# A two-helix minibinder against nitrogen regulation protein NR

The surface this binder covers, on nitrogen regulation protein NR from Fulvivirga, is made of two helical stretches and the loops beside them. Leucine, isoleucine, proline and aromatic side chains give it a hydrophobic middle, with lysines and glutamates around the rim.

Target sequence: MNLLNNIKIVIAEDDQFYAESLKKHIKNNLVNGDSNLSFDIRHYSSAKECLNNIEKGTDIMLLDYYLEDSSGQMPYSGTELLKIINSFCEDCKVIIISGQKDQDIAIQLFQIGIYEYIVKDEDTMVRLSATLRRAIRDKILDHYI

Starting binder, 63 residues: STEKERRKDKEFEELKPMLSVIIDVLGGAVLAAKDGEERERNRARFSAALMAVAAMAKEVRRQ

The two are predicted to dock like this:
Amino acid sequence: MNLLNNIKIVIAEDDQFYAESLKKHIKNNLVNGDSNLSFDIRHYSSAKECLNNIEKGTDIMLLDYYLEDSSGQMPYSGTELLKIINSFCEDCKVIIISGQKDQDIAIQLFQIGIYEYIVKDEDTMVRLSATLRRAIRDKILDHYI
Amino acid sequence: STEKERRKDKEFEELKPMLSVIIDVLGGAVLAAKDGEERERNRARFSAALMAVAAMAKEVRRQ
Repeated sequence: MNLLNNIKIVIAEDDQFYAESLKKHIKNNLVNGDSNLSFDIRHYSSAKECLNNIEKGTDIMLLDYYLEDSSGQMPYSGTELLKIINSFCEDCKVIIISGQKDQDIAIQLFQIGIYEYIVKDEDTMVRLSATLRRAIRDKILDHYI
Repeated sequence: STEKERRKDKEFEELKPMLSVIIDVLGGAVLAAKDGEERERNRARFSAALMAVAAMAKEVRRQ
């Protein structure tokens, strides 16, 4: 019996400081769990970098929906990016983190198959911790079908 | 079974260079467009190419 013991998390976020705060929060709040889980956390600061390094084995992706390229412009829509990610990552739990509170966009993204939509605000890290614990539990259950 | 999965992994890895070229060339053309009409044309070509690669990746994964 092979236990799922390494969780691959990708952070796609163009704000380097915010990405580091996400990474630190994940390590501080998930590493102290009572499991033997290890985490491989990768950060990509642009959609291009994320897509060039996409792996089908990614378990969880934290994606800024309005991720810009280095030029400050985005040649893709966020839905195009998400569709490519879903096509290459069969079983990735995609969590959107967005500075925009837009119900119509959130509904559209859930129809595409995202796991969760989190608005950037003062409670983001608390919601992220709860969401990640749930997503990890779901990944473990899916592994043992 | 195992040989089928190795073939799928190989086909999947062959799609990544295609995606990279599409992003660099067609995505770059979108960003370099001189006016809005050129940008819209380049955007449509870029979007179509991205969705074609996505469809190929999905088909490889389903086999």

The binder's first helix runs past target K48, L51, I54 and K56, and its second follows the target from P75 through E80 and I84 to E90. Both reach target F88. All structures and binding changes here are a computer model's predictions, not experimental observations. Each round alters the current lead, initially the starting binder, and is judged against it.

## Round 1: D9Q

Binder D9, in the first helix, forms a salt bridge with target K56. Were the binder to take on D9Q, the predicted result would be essentially no change in binding. The neutral glutamine only grazes K56, while binder R61 picks up a hydrogen bond to the target's N86 backbone. The salt bridge seems dispensable, and the lead keeps D9.

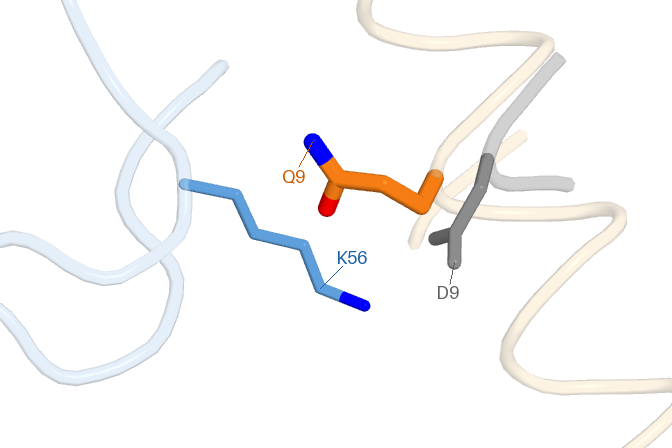
D9Q beside target K56, with the old side chain gray, the new one orange and target residues blue. Throughout, dashed lines are the polar contacts of just the one model drawn; the text counts only contacts that most of the models share.

## Round 2: R43N

In the second helix, binder R43 hydrogen-bonds to the backbone of target P75 and pairs with target E80. In the presence of R43N, predicted binding is diminished, and the substitution is dropped. The model cannot place this variant reliably, so its contacts are unknown. Asparagine presumably lacks the reach and charge to serve both partners.

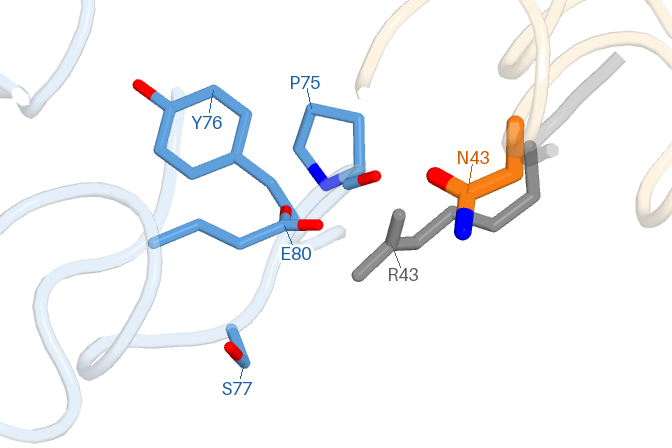
R43N with target P75, Y76, S77 and E80.

## Round 3: R39V

Binder R39, earlier in that helix, only brushes target M74. R39V is predicted to leave affinity about as it is. Valine makes no lasting contact with the target, but there was probably little to lose at this edge. The lead is unchanged.

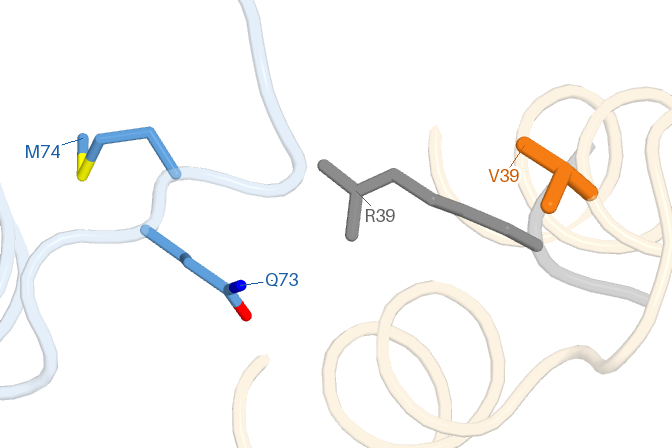
R39V near target Q73 and M74.

## Round 4: L19I

Binder L19 rests against target I84 and F88 in the hydrophobic middle. With L19I, the expected result is much the same binding. Isoleucine keeps F88 and trades I84 for target L51, which binder I23 stops touching. This looks like an even exchange of nonpolar contacts, and L19 stays.

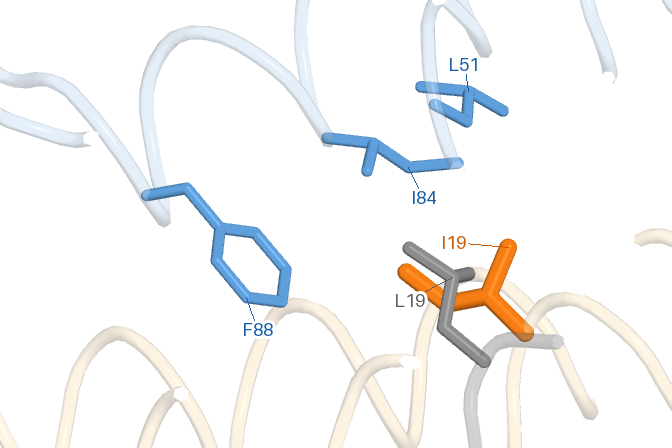
L19I among target L51, I84 and F88.

## Round 5: S20T

Binder S20 lies just within reach of target N52. In the presence of S20T, modelled binding appears unaffected. Threonine hydrogen-bonds to N52, and binder L50 gains contact with target Y76. An exposed hydrogen bond may do little more than replace one to water. The lead retains serine.

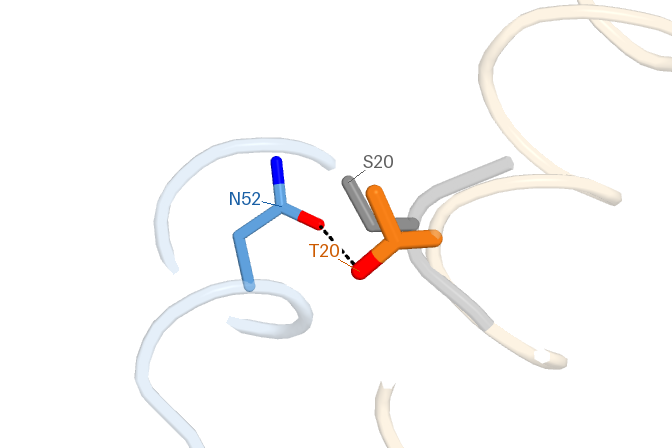
S20T beside target N52.

## Round 6: F12R+L50A

Binder F12 lies against target K56 and F88, and binder L50 against target I84. F12R+L50A weakens predicted affinity and is set aside. Arginine still meets F88 but puts a positive charge near K56, while alanine hardly reaches I84. Binder F46 also loses target P75, and scattered new contacts from binder R39, M51 and R61 do not compensate. Repulsion, lost hydrophobic bulk or both could be responsible.

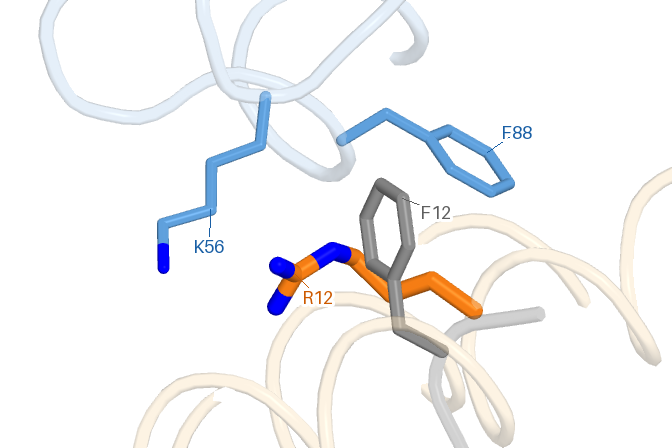
F12R with target K56 and F88.

## Round 7: M51D

Binder M51 lies along target E80 and K83. Were the binder to take on M51D, the model would expect a loss of binding, so methionine stays. Aspartate holds no consistent contact with the target. It is probably too short and polar to cover the aliphatic stems of these residues, and its charge matches that of E80.

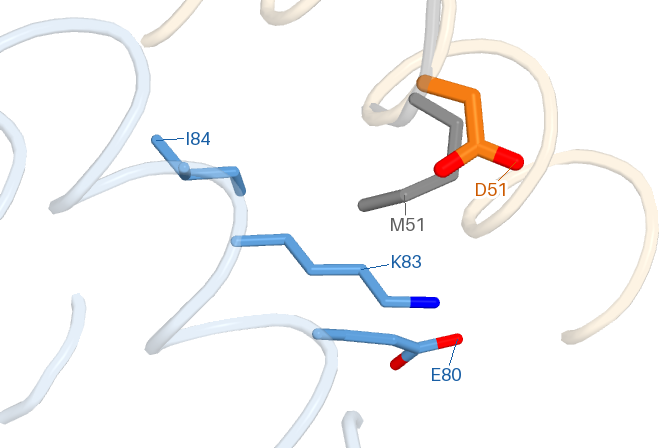
M51D with target E80, K83 and I84.

## Round 8: S20T+A54R

Binder S20 skims target N52, while the backbone of binder A54 hydrogen-bonds to target S87. In the presence of S20T+A54R, predicted binding is greatly diminished, and neither is kept. No dependable bound arrangement emerges. Since S20T alone was neutral, A54R is the likely cause: where the backbone comes this close to the target, arginine probably has no room.

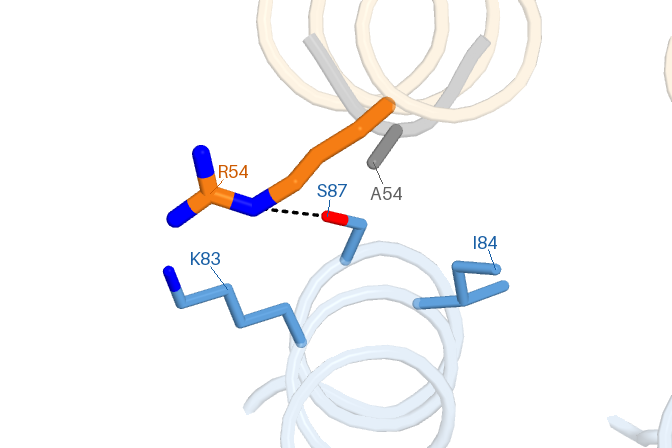
A54R with target K83, I84 and S87.

## Round 9: K16R+A57V

Binder K16 touches target I54 and hydrogen-bonds to its backbone, and binder A57 sits against target S87 and F88. K16R+A57V lowers computed affinity, leaving the lead as it was. Arginine keeps the hydrogen bond but shifts its packing to F88, and valine retains alanine's partners. Binder L15 and V53 both lose F88, which suggests crowding around that ring, though either substitution could cause it.

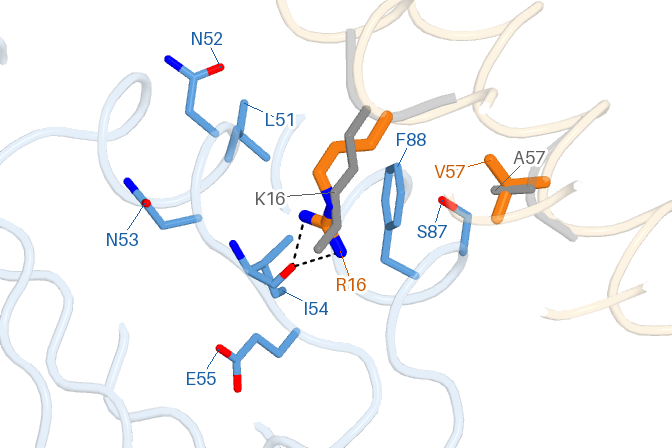
K16R+A57V with target L51, N52, N53, I54, E55, S87 and F88.

## Round 10: M51K

This round returns to binder M51, which covers target E80 and K83. With M51K, the predicted result is a loss of binding, and the lead again keeps methionine. Lysine finds no stable partner, although binder L50 gains target Y76. As both charges fare worse here, methionine's nonpolar surface is probably what matters.

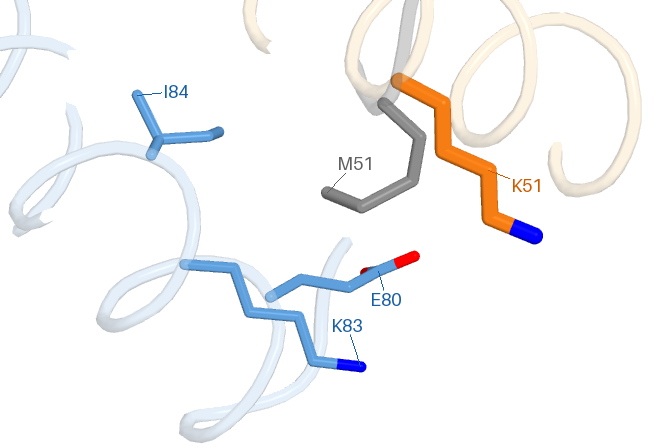
M51K with target E80, K83 and I84.

## Round 11: S47K

Binder S47, a turn along from R43, hydrogen-bonds to target E80. In the presence of S47K, modelled binding appears diminished, so serine remains. Lysine leans against E80 without a hydrogen bond or salt bridge, and binder L50 picks up target Y76. A short hydroxyl side chain seems to fit this spacing better than a long one of complementary charge.

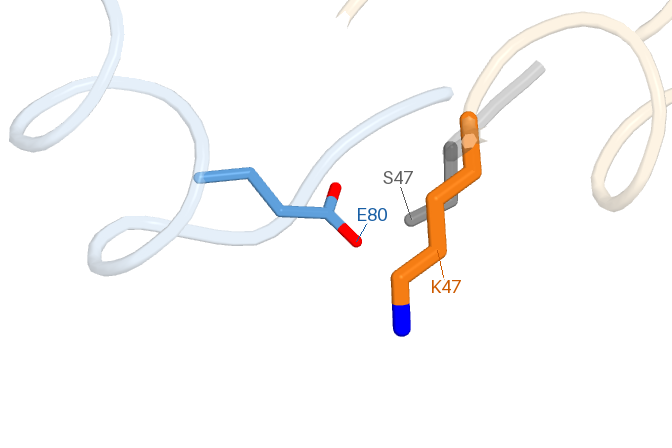
S47K beside target E80.

## Round 12: K58A+R61K

Near the binder's C-terminus, K58 makes only glancing contact with target S87, and R61 rests against target E90. K58A+R61K improves predicted affinity, and the pair enters the current lead. A58 remains marginal, while K61 keeps E90 and hydrogen-bonds to the backbones of target N86 and C89. A lysine ammonium group is well suited to capping the free carbonyls at the end of a helix. That is a plausible explanation, but neither substitution is tested alone.

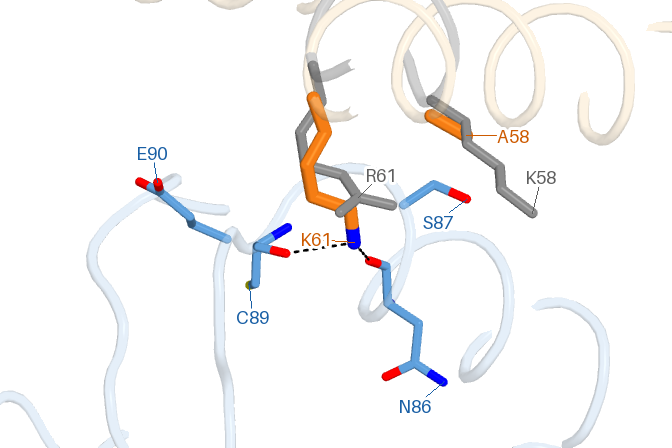
K58A+R61K with target N86, S87, C89 and E90.

## Round 13: I23W+A57V

In the current lead, binder I23 nestles among target K48, L51 and Y76, and binder A57 meets target S87 and F88. Were the binder to take on I23W+A57V, the predicted result would be a large loss of binding, so both are discarded.

Tryptophan adds target A47, and valine keeps the same neighbours. Despite gains elsewhere, binder L50 loses target I84, and the hydrogen bonds from binder A54 to target S87 and binder K61 to target N86 disappear. Extra bulk may be displacing the second helix. A57V has now featured in two weaker designs, but never by itself.

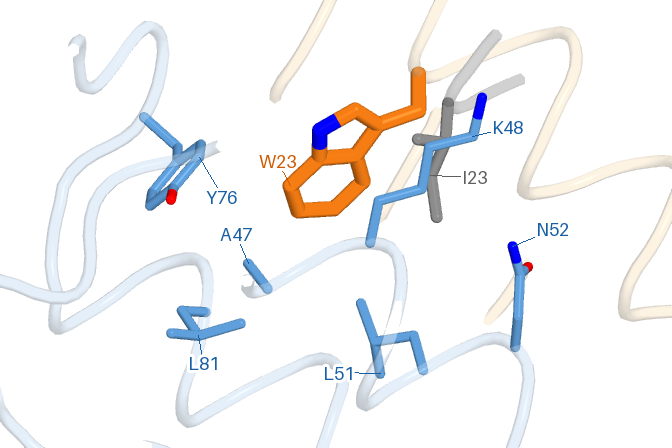
I23W with target A47, K48, L51, N52, Y76 and L81.

## Round 14: P17K

Binder P17 sits within the first helix and has no persistent contact with the target. In the presence of P17K, predicted binding is enhanced, and the substitution joins the current lead. Lysine makes no lasting contact either. Elsewhere, binder K16 gains target F88 and binder A54 gains target I84, while binder L31 loses target P75. The benefit is probably indirect: replacing proline restores a backbone hydrogen-bond donor and may steady the helix.

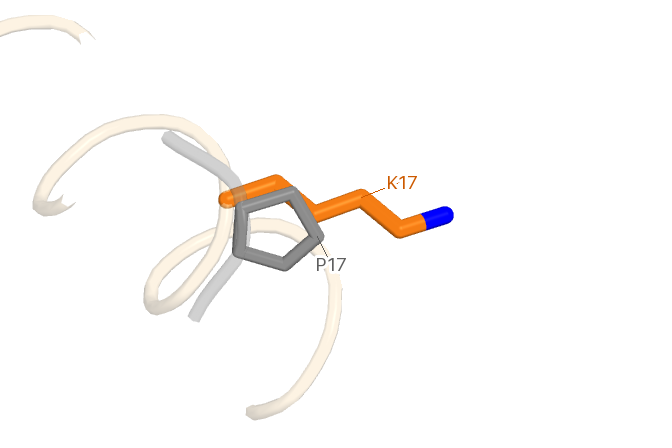
P17K, with no target residue close enough to be drawn.

## Round 15: F12Q+S20D

Binder F12 now rests on target F88, and binder S20 still just reaches target N52. F12Q+S20D is computed to weaken affinity and is not carried forward. Glutamine only skims target S87 and F88, and aspartate gains nothing at N52. Binder K16 loses its hydrogen bond to target I54, while binder I23 and R43 lose packing against target K48 and P75, respectively. Removing the aromatic ring is a reasonable suspect, though S20D may contribute.

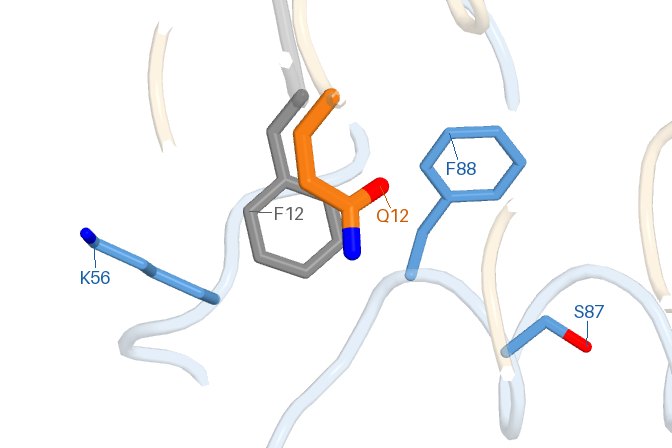
F12Q with target K56, S87 and F88.

## Round 16: A54P

Binder A54 touches target I84 and makes its backbone hydrogen bond to target S87. With A54P, the expected result is a loss of binding, so alanine stays. Proline contacts target K83 and I84, but the bond to S87 is gone. Further along, binder A57 loses target F88 and binder K61 its bond to target C89. Proline probably distorts the helix at a close approach that also seemed unable to accommodate arginine.

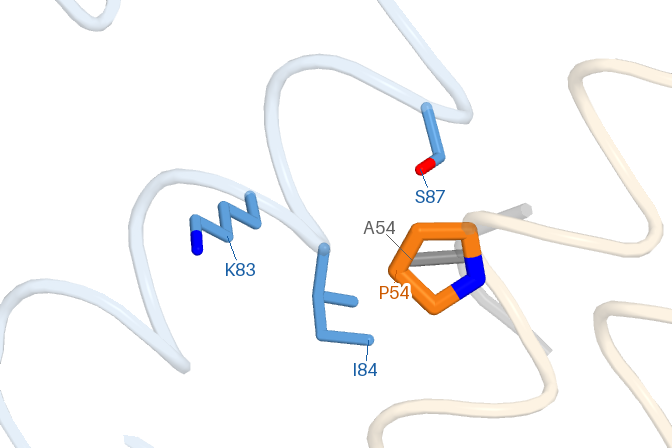
A54P with target K83, I84 and S87.

## Round 17: F12W

Binder F12 lies against target F88. In the presence of F12W, modelled binding appears enhanced, and this variant becomes the current lead. Tryptophan spreads across target I54, E55, K56 and F88 and hydrogen-bonds to the F88 backbone, while binder K16 gives up F88 and binder A54 gives up target I84. The indole likely helps by combining a broader nonpolar face with an NH donor. Arginine and glutamine, both tried in paired substitutions, can donate hydrogen bonds but lack that face.

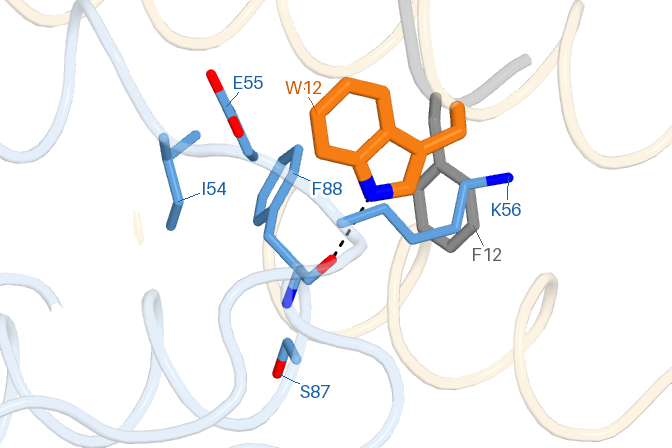
F12W with target I54, E55, K56, S87 and F88.

## The resulting design

The best design carries F12W+P17K+K58A+R61K. It is predicted to bind far better than the starting binder, and the model is confident in its interface.

Final sequence: STEKERRKDKEWEELKKMLSVIIDVLGGAVLAAKDGEERERNRARFSAALMAVAAMAAEVKRQ

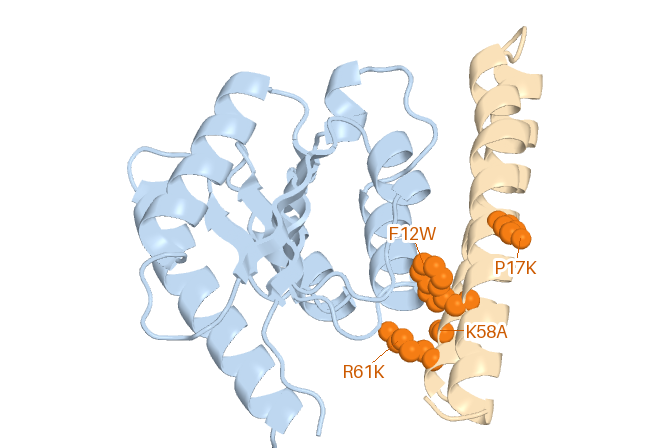
The whole final complex, target pale blue and binder pale orange, with side chains that differ from the start shown as orange spheres.

## What this target wants from a binder

The predictions favor hydrophobic coverage of target F88 and I84, supplied by binder W12, L15, L19, L50, V53 and A57. Tryptophan is the preferred residue tried at binder position 12, and leucine or isoleucine serves at 19. Binder I23, V30 and F46 extend this coverage toward target L51, P75 and Y76.

Around target E80, the model prefers a long, positive arginine at binder position 43, a small serine at 47 and an uncharged methionine at 51. Lysines at binder positions 16 and 61 bond to the target backbone, although the predicted gain with K61 comes together with K58A. The salt bridge from binder D9, the arginine at 39 and a hydrogen bond from 20 appear to matter little.

The predictions argue against proline at binder position 17 or 54, charge at 51, lysine at 47 and bulk at 54, where alanine fits best. Enlarging binder 23 or 57, shrinking 50 and making 12 polar also look unfavorable, though that evidence comes only from paired substitutions.